A binder for Rpo4, a subunit of archaeal RNA polymerase, faced a mixed chemical problem. The site was a largely helical surface on which nonpolar side chains lay among charged ones, and covering such a surface removes water from both kinds alike.

Target sequence: MIGRKIHEESPITMAEVAEILSKKDSDKIYEQNIALDHLQKFTRLNAKDARALVEEVLKLNEKFKPHHAVKVADLLPEDEGDVKAIFAKERFSLNKEEIKALLDVVAKYR

Starting minibinder, 76 residues: SIRPMLDGLLENMKAYTKLQIRHIRLAAKEGKISKKEAKGKIRRYRLLFEQSIEALARFFGFSEEEIDAIKEMFLN

Here is the predicted structure of the unmutated complex.
């Protein structure tokens, strides 16, 4: 029940799911390998670094909730446009200093 | 329940796909790649996302009918 418990308490990054699937202890080995292959095409961080980035993003701005930080860790925004796209539907906006601070944090994990 | 976790993963995979398409379109607008090349890359990203929906949902034990419903939700 990999995703159920984690999702109910806090959201999980793609990298963390990929780490769980890489342990290959499942009756569904064939589907597990296919799912892992797909997740790896969407991820560039290992699970440890992805979780570390989540924790750093949460500390960076009181407006950020866990799902924002997971989205940042999954998407690894490269520029201001990416950050604006990630937060486009939020009731708050980020100023240029806040965007730069976020991009500087993400850049440490590239 | 497993479905909310899957939905969260797929939402972020969809957002990732959209960001990659944005970067491809910008590169084509700037002349760094041709429009034909950009169309091919965009098609490949969309297909990858569609295939990823199926792979993840099937692994998590959803039926073919449920997989179809999930695809309808995320591929519009």

All structures and binding effects described here were computed, and none was tested by experiment.

In the starting model, binder helix 1 ran from target M14 and F42, across L75, to the acidic E78, D79 and D82. Helix 2 lay along the target stretch from E31 to F42. Each candidate was made from the best design so far.

## Candidate 1: L56→R/F59→V

With L56→R/F59→V, binding was predicted to be far looser than in the starting design. On helix 2, arginine kept the leucine's contact with target L39 but lost A35. Valine reached target Q32 and A35 but gave up L21, K28 and E31. A charge in a nonpolar setting may have compounded the reduced coverage, although the effects were not separated.

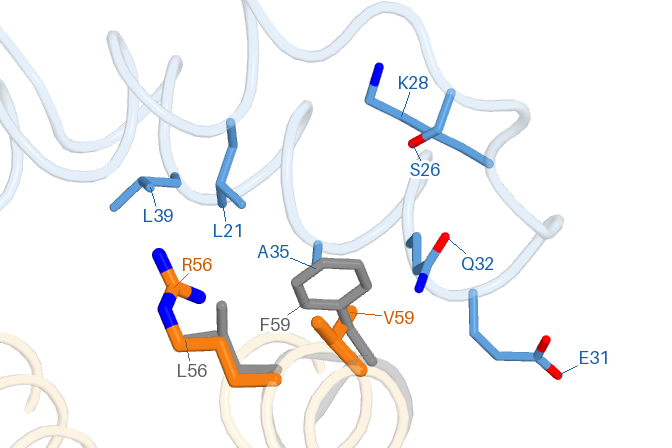
L56→R and F59→V near target L21, Q32, A35 and L39, with old side chains gray, new ones orange and target residues blue. Throughout, dashed lines are the polar contacts of just the one model drawn; the description keeps to bonds found in a majority of the models.

## Candidate 2: I2→Q/L19→Q

Where I2→Q/L19→Q was made, predicted affinity fell steeply. Both positions lay in helix 1, where I2 had no lasting partner and L19 rested against target L75 and D82. The variant could not be placed reliably, so a mismatch between polar glutamine and the target leucine remained an inference.

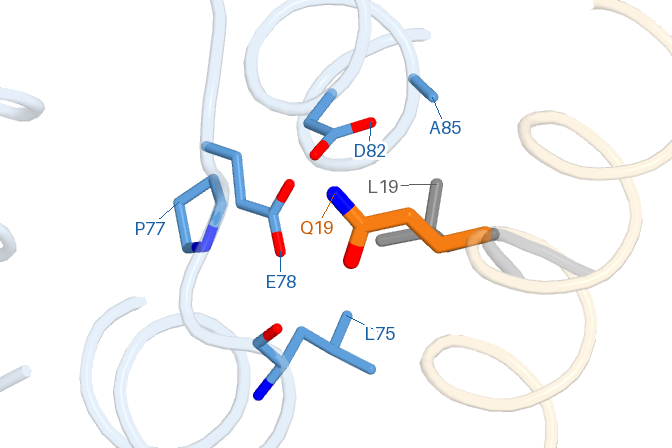
L19→Q, overlaid on the earlier pose, near target L75, D82 and A85.

## Candidate 3: L9→Y/N12→I

Applied to the starting design, L9→Y/N12→I strongly disfavored modeled binding. On helix 1, L9 had touched target V17, and N12 had formed a hydrogen bond to target D74. An isoleucine side chain cannot make that bond, and tyrosine needs more room than leucine, but no dependable pose emerged to show which mattered.

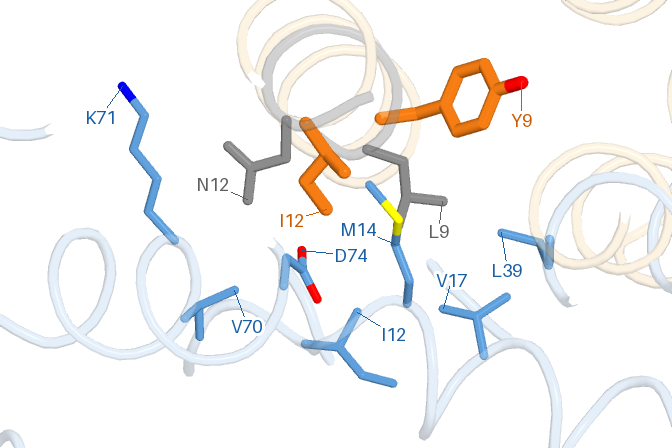
L9→Y and N12→I, overlaid on the earlier pose, near target M14, V17 and D74.

## Candidate 4: S1→D/I24→T

The S1→D/I24→T candidate was predicted to bind far more tightly and became the best design so far. The terminal S1 had grazed target R4, whereas aspartate held no steady contact, nor did either residue at position 24 of helix 1. Elsewhere, binder M13 gained target L39 and binder F59 lost its packing against target K28. These small shifts did not explain the gain. Both mutations were carried forward.

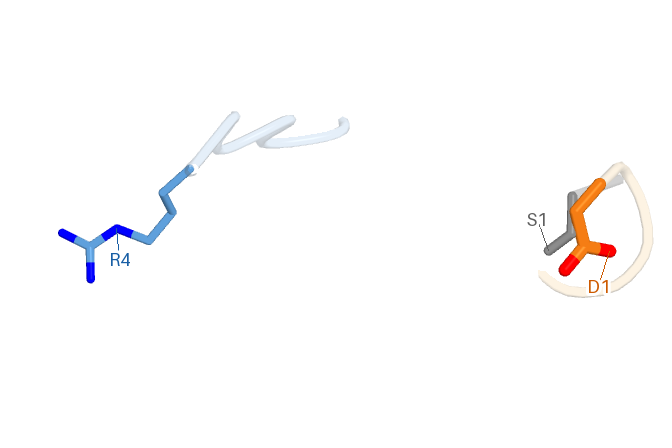
S1→D beside target R4.

## Candidate 5: Y16→D/Q51→Y

On making Y16→D/Q51→Y, computed affinity dropped sharply. Y16 on helix 1 had lain against target F42 and L75 and hydrogen-bonded to R44, while aspartate engaged nothing steadily. The binder adopted a different pose, with position 51 of helix 2 exchanging a faint contact with target H38 for K71 and D74. A short carboxylate was plausibly a poor substitute for a ring between nonpolar neighbors.

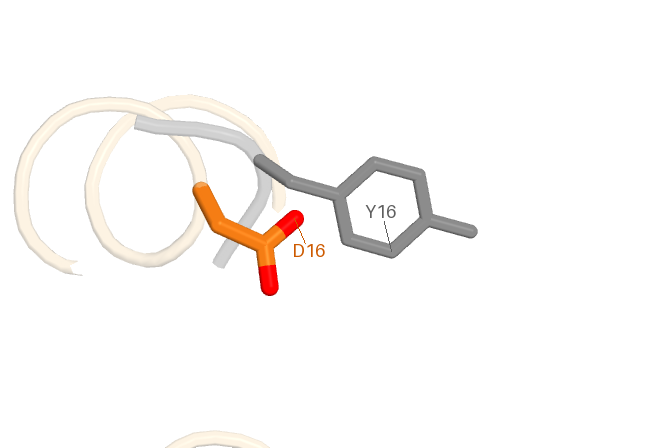
Y16→D, with the old binder overlaid on the new pose and no target residue near enough to draw.

## Candidate 6: A15→G/D68→E

In the best design so far, A15→G/D68→E was about neutral for predicted binding and was not kept. Removing the methyl group at position 15 of helix 1 left only a glancing contact with target L75. Position 68, on helix 3, stayed out of the interface. The methyl group therefore appeared to contribute little.

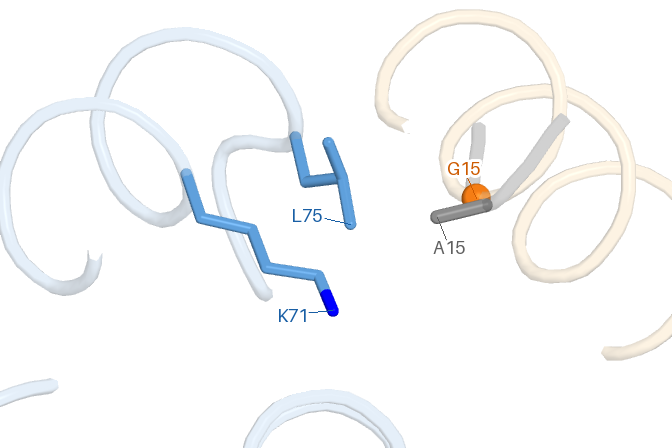
A15→G near target K71 and L75.

## Candidate 7: N12→L/R22→K

N12→L/R22→K gave a binder expected to hold far more loosely. On helix 1, N12 had hydrogen-bonded to target D74, and R22 had formed salt bridges with target D79 and D82. Leucine lacks a polar group, and lysine keeps the charge without arginine's broad hydrogen-bonding edge. Either loss could have mattered, and the new pose was uncertain.

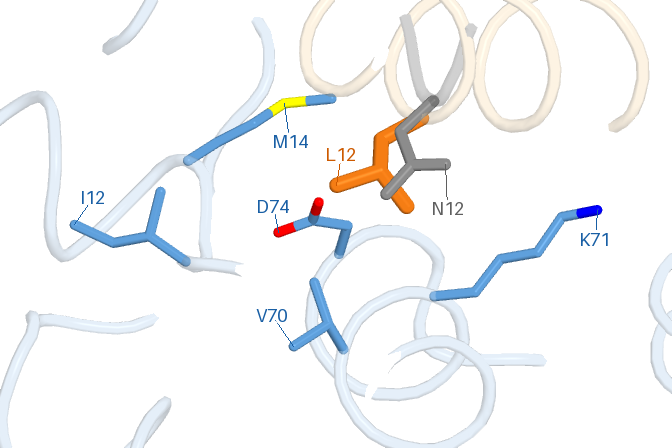
N12→L, overlaid on the earlier pose, near target V70, K71 and D74.

## Candidate 8: R58→Y/G61→Y

Where R58→Y/G61→Y was introduced, modeled affinity declined greatly. R58 on helix 2 had made a backbone hydrogen bond with target K28, whereas tyrosine only brushed E31. In the following binder loop, position 61 shifted its faint contact from target K28 to I29. Replacing a flexible glycine may have strained the turn, though the contacts did not establish this.

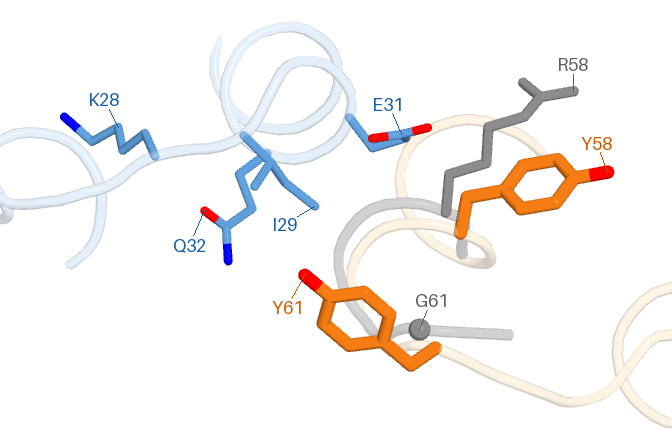
R58→Y and G61→Y near target K28, I29 and E31.

## Candidate 9: M13→Y/F60→Y

Applied together, M13→Y/F60→Y heavily disfavored predicted binding. Y13 on helix 1 retained target M14, L39 and F42 and added a hydrogen bond to the L39 backbone. Position 60 on helix 2 lost only a marginal contact with target K28. The contacts offered no clear explanation for so large a decline.

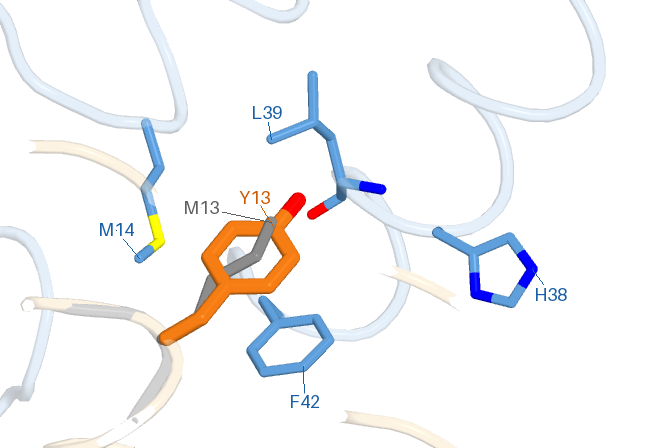
M13→Y among target M14, H38, L39 and F42.

## Candidate 10: R22→Y/R58→H

With R22→Y/R58→H, the complex was predicted to be much looser. Tyrosine abandoned the salt bridges to target D79 and D82, and binder H23 lost target E78. H58 skimmed target E31 without the backbone hydrogen bond to K28. Removing a positive charge from the acidic patch probably contributed.

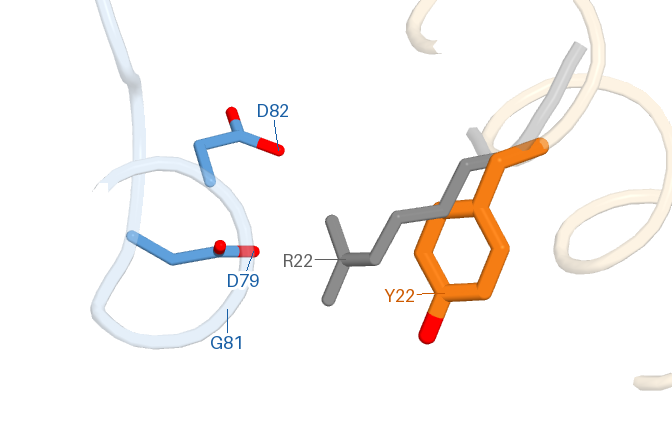
R22→Y near target D79, G81 and D82.

## Candidate 11: R22→K/H23→V

Where R22→K/H23→V was made, expected affinity fell a long way. These helix 1 neighbors had shared the acidic patch, with H23 lying against target E78 and hydrogen-bonding to D82. Valine offers no such side-chain bond, and lysine's charge was apparently insufficient to sustain the arrangement. No trustworthy pose was available to confirm this.

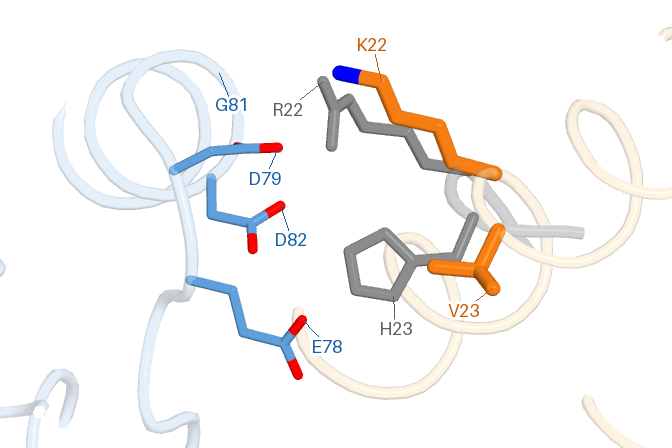
R22→K and H23→V near target E78, D79 and D82.

## Candidate 12: L9→V/H23→Y

Added to the best design so far, L9→V/H23→Y strongly disfavored computed binding. Valine shortened a side chain that had reached target M14 and V17. Tyrosine carries its polar group farther out than histidine and may have missed the hydrogen bond to target D82. The binder's placement was unresolved, leaving the cause open.

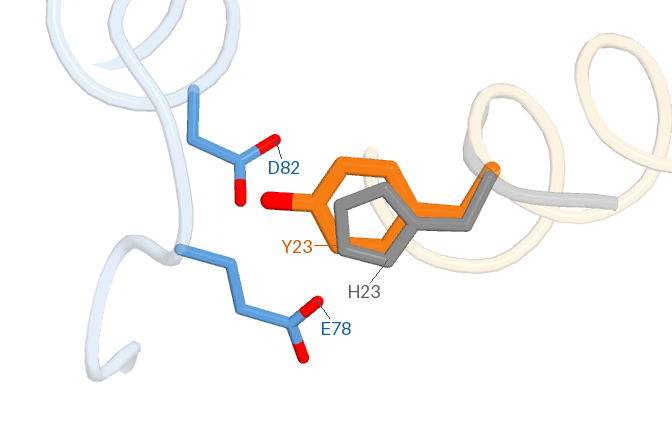
H23→Y, overlaid on the earlier pose, near target E78 and D82.

## Candidate 13: L9→Y/F49→M

The L9→Y/F49→M candidate was modeled as a far weaker binder. Y9 kept target M14 but traded V17 for L39, while position 49 on helix 2 lost its slight contact with target F42. Binder M13 also lost target L39, and binder Y16 its hydrogen bond to target R44. The larger ring may have displaced its neighbors, or M49 may have altered the binder's own packing.

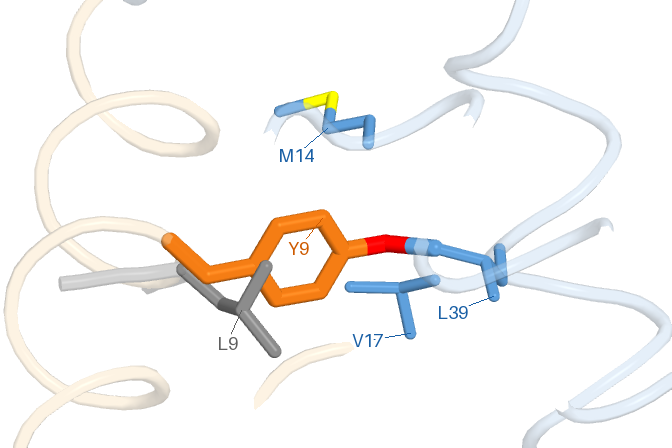
L9→Y near target M14, V17 and L39.

## Candidate 14: A15→D/F59→A

With A15→D/F59→A in place, predicted affinity was roughly preserved, and the pair was not adopted. D15 stayed against target L75 and formed a salt bridge with K71, while A59 retained only target Q32. Binder E11 also paired with target K89, and binder M5 met target H7. These gains may have offset the missing ring, or neither mutation may have mattered much.

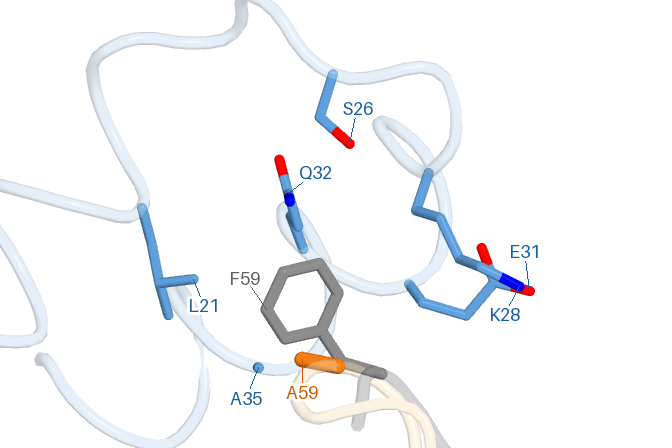
F59→A near target L21, E31, Q32 and A35.

## Candidate 15: A15→F/R22→N

Applied to the best design so far, A15→F/R22→N disfavored modeled binding. Phenylalanine spread beyond target L75 to K71, A85 and I86, but asparagine left the salt bridges to target D79 and D82 unreplaced. Binder L19 also lost target I86. Broader packing seemingly did not make up for the missing charge pairing.

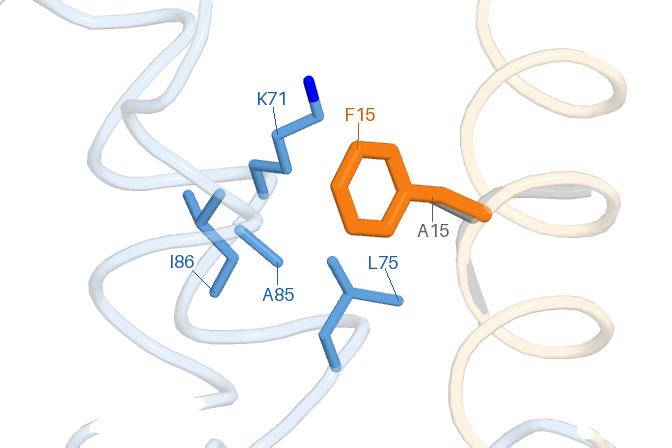
A15→F near target K71, L75, A85 and I86.

## Candidate 16: M13→F/F59→S

M13→F/F59→S was predicted to loosen binding greatly. F13 met the same target residues as methionine, namely M14, L39 and F42, and S59 kept only target Q32. Since alanine at 59 had been tolerated alongside D15, and tyrosine at 13 had accompanied another large decline, a rigid ring at 13 was a reasonable but unproven suspect.

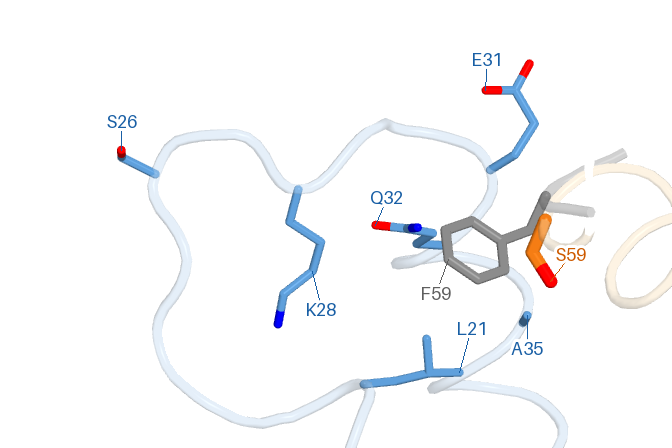
F59→S near target L21, E31, Q32 and A35.

## Candidate 17: Y16→F/E54→G

Where Y16→F/E54→G was made, predicted affinity climbed, and both mutations entered the best design so far. Phenylalanine stayed against target F42 and L75 without the hydrogen bond to R44. Position 54 on helix 2 had no steady partner before or after, and binder L9 lost target M14 and V17. The ring thus seemed more important than its hydroxyl, but the contacts did not account for the gain, and neither mutation could be credited alone.

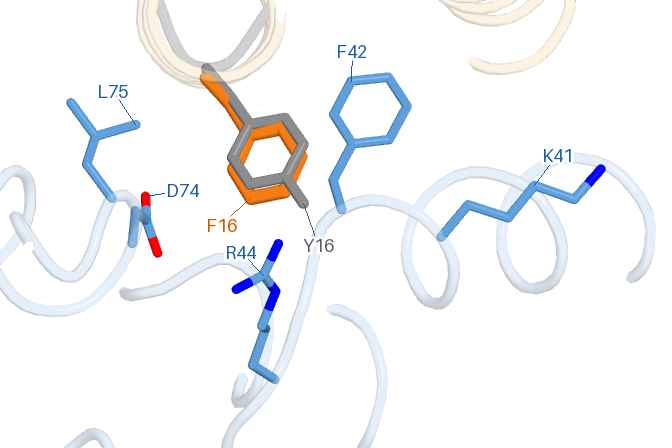
Y16→F near target F42, R44 and L75.

## Candidate 18: R22→M/R58→E

Applied to this new design, R22→M/R58→E disfavored computed binding. Methionine replaced the salt bridges with light touches on target G81, D82 and A85. E58 lost the backbone hydrogen bond to target K28 and sat close to the like-charged E31. Lost attraction and added repulsion probably outweighed the packing gained by binder I2, M5 and L9.

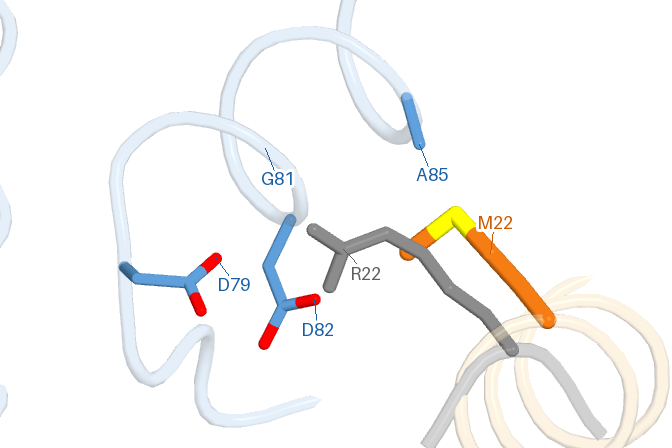
R22→M near target D79, G81, D82 and A85.

## Candidate 19: L19→N/S52→Q

With L19→N/S52→Q, binding was expected to be far looser. L19 had covered target L75, D82 and I86, while S52 on helix 2 had nestled against target F42 and hydrogen-bonded to H38. Asparagine may have been too polar for the first site, or glutamine too long for the second. The modeled pose was too uncertain to decide.

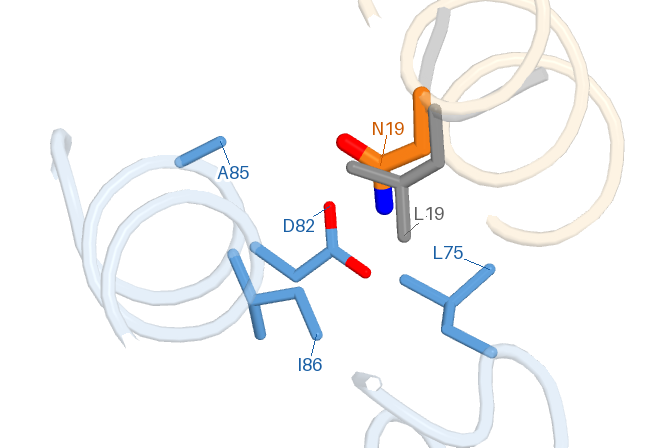
L19→N, overlaid on the earlier pose, near target L75, D82 and I86.

## The resulting design

The best design overall carried S1→D/Y16→F/I24→T/E54→G and was predicted to bind far better than the starting design, with a confidently modeled interface.

Final sequence: DIRPMLDGLLENMKAFTKLQIRHTRLAAKEGKISKKEAKGKIRRYRLLFEQSIGALARFFGFSEEEIDAIKEMFLN

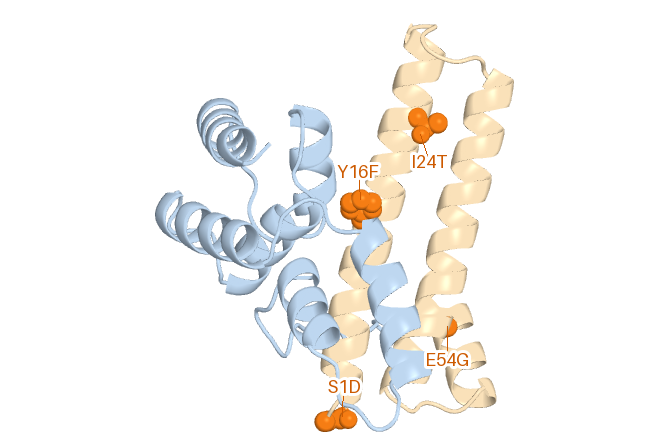
The final complex, with the target pale blue, the binder pale orange and side chains differing from the start as orange spheres.

Because mutations came in pairs, preferences at single positions remained inferences, and the gains involving binder positions 1, 24 and 54 had no clear structural explanation. On helix 1, the predictions favored a nonpolar center: flexible M13 against target M14 and F42, aromatic F16 against target F42 and L75, and aliphatic L19 against target L75 and I86. They favored polar partners at its edges, with N12 hydrogen-bonding to target D74, and R22 and H23 meeting the acidic patch around target D82. Binder position 15 appeared more permissive.

On helix 2, the favored design placed a small hydrogen-bonding S52 at target H38 and nonpolar L48, A55, L56 and F59 along the same target helix, with R58 making a backbone hydrogen bond to target K28. The predictions weighed against candidates that replaced binder N12, R22, H23 or R58, put rings at 9 or 13, or brought strongly polar or charged side chains to 16, 19 or 56.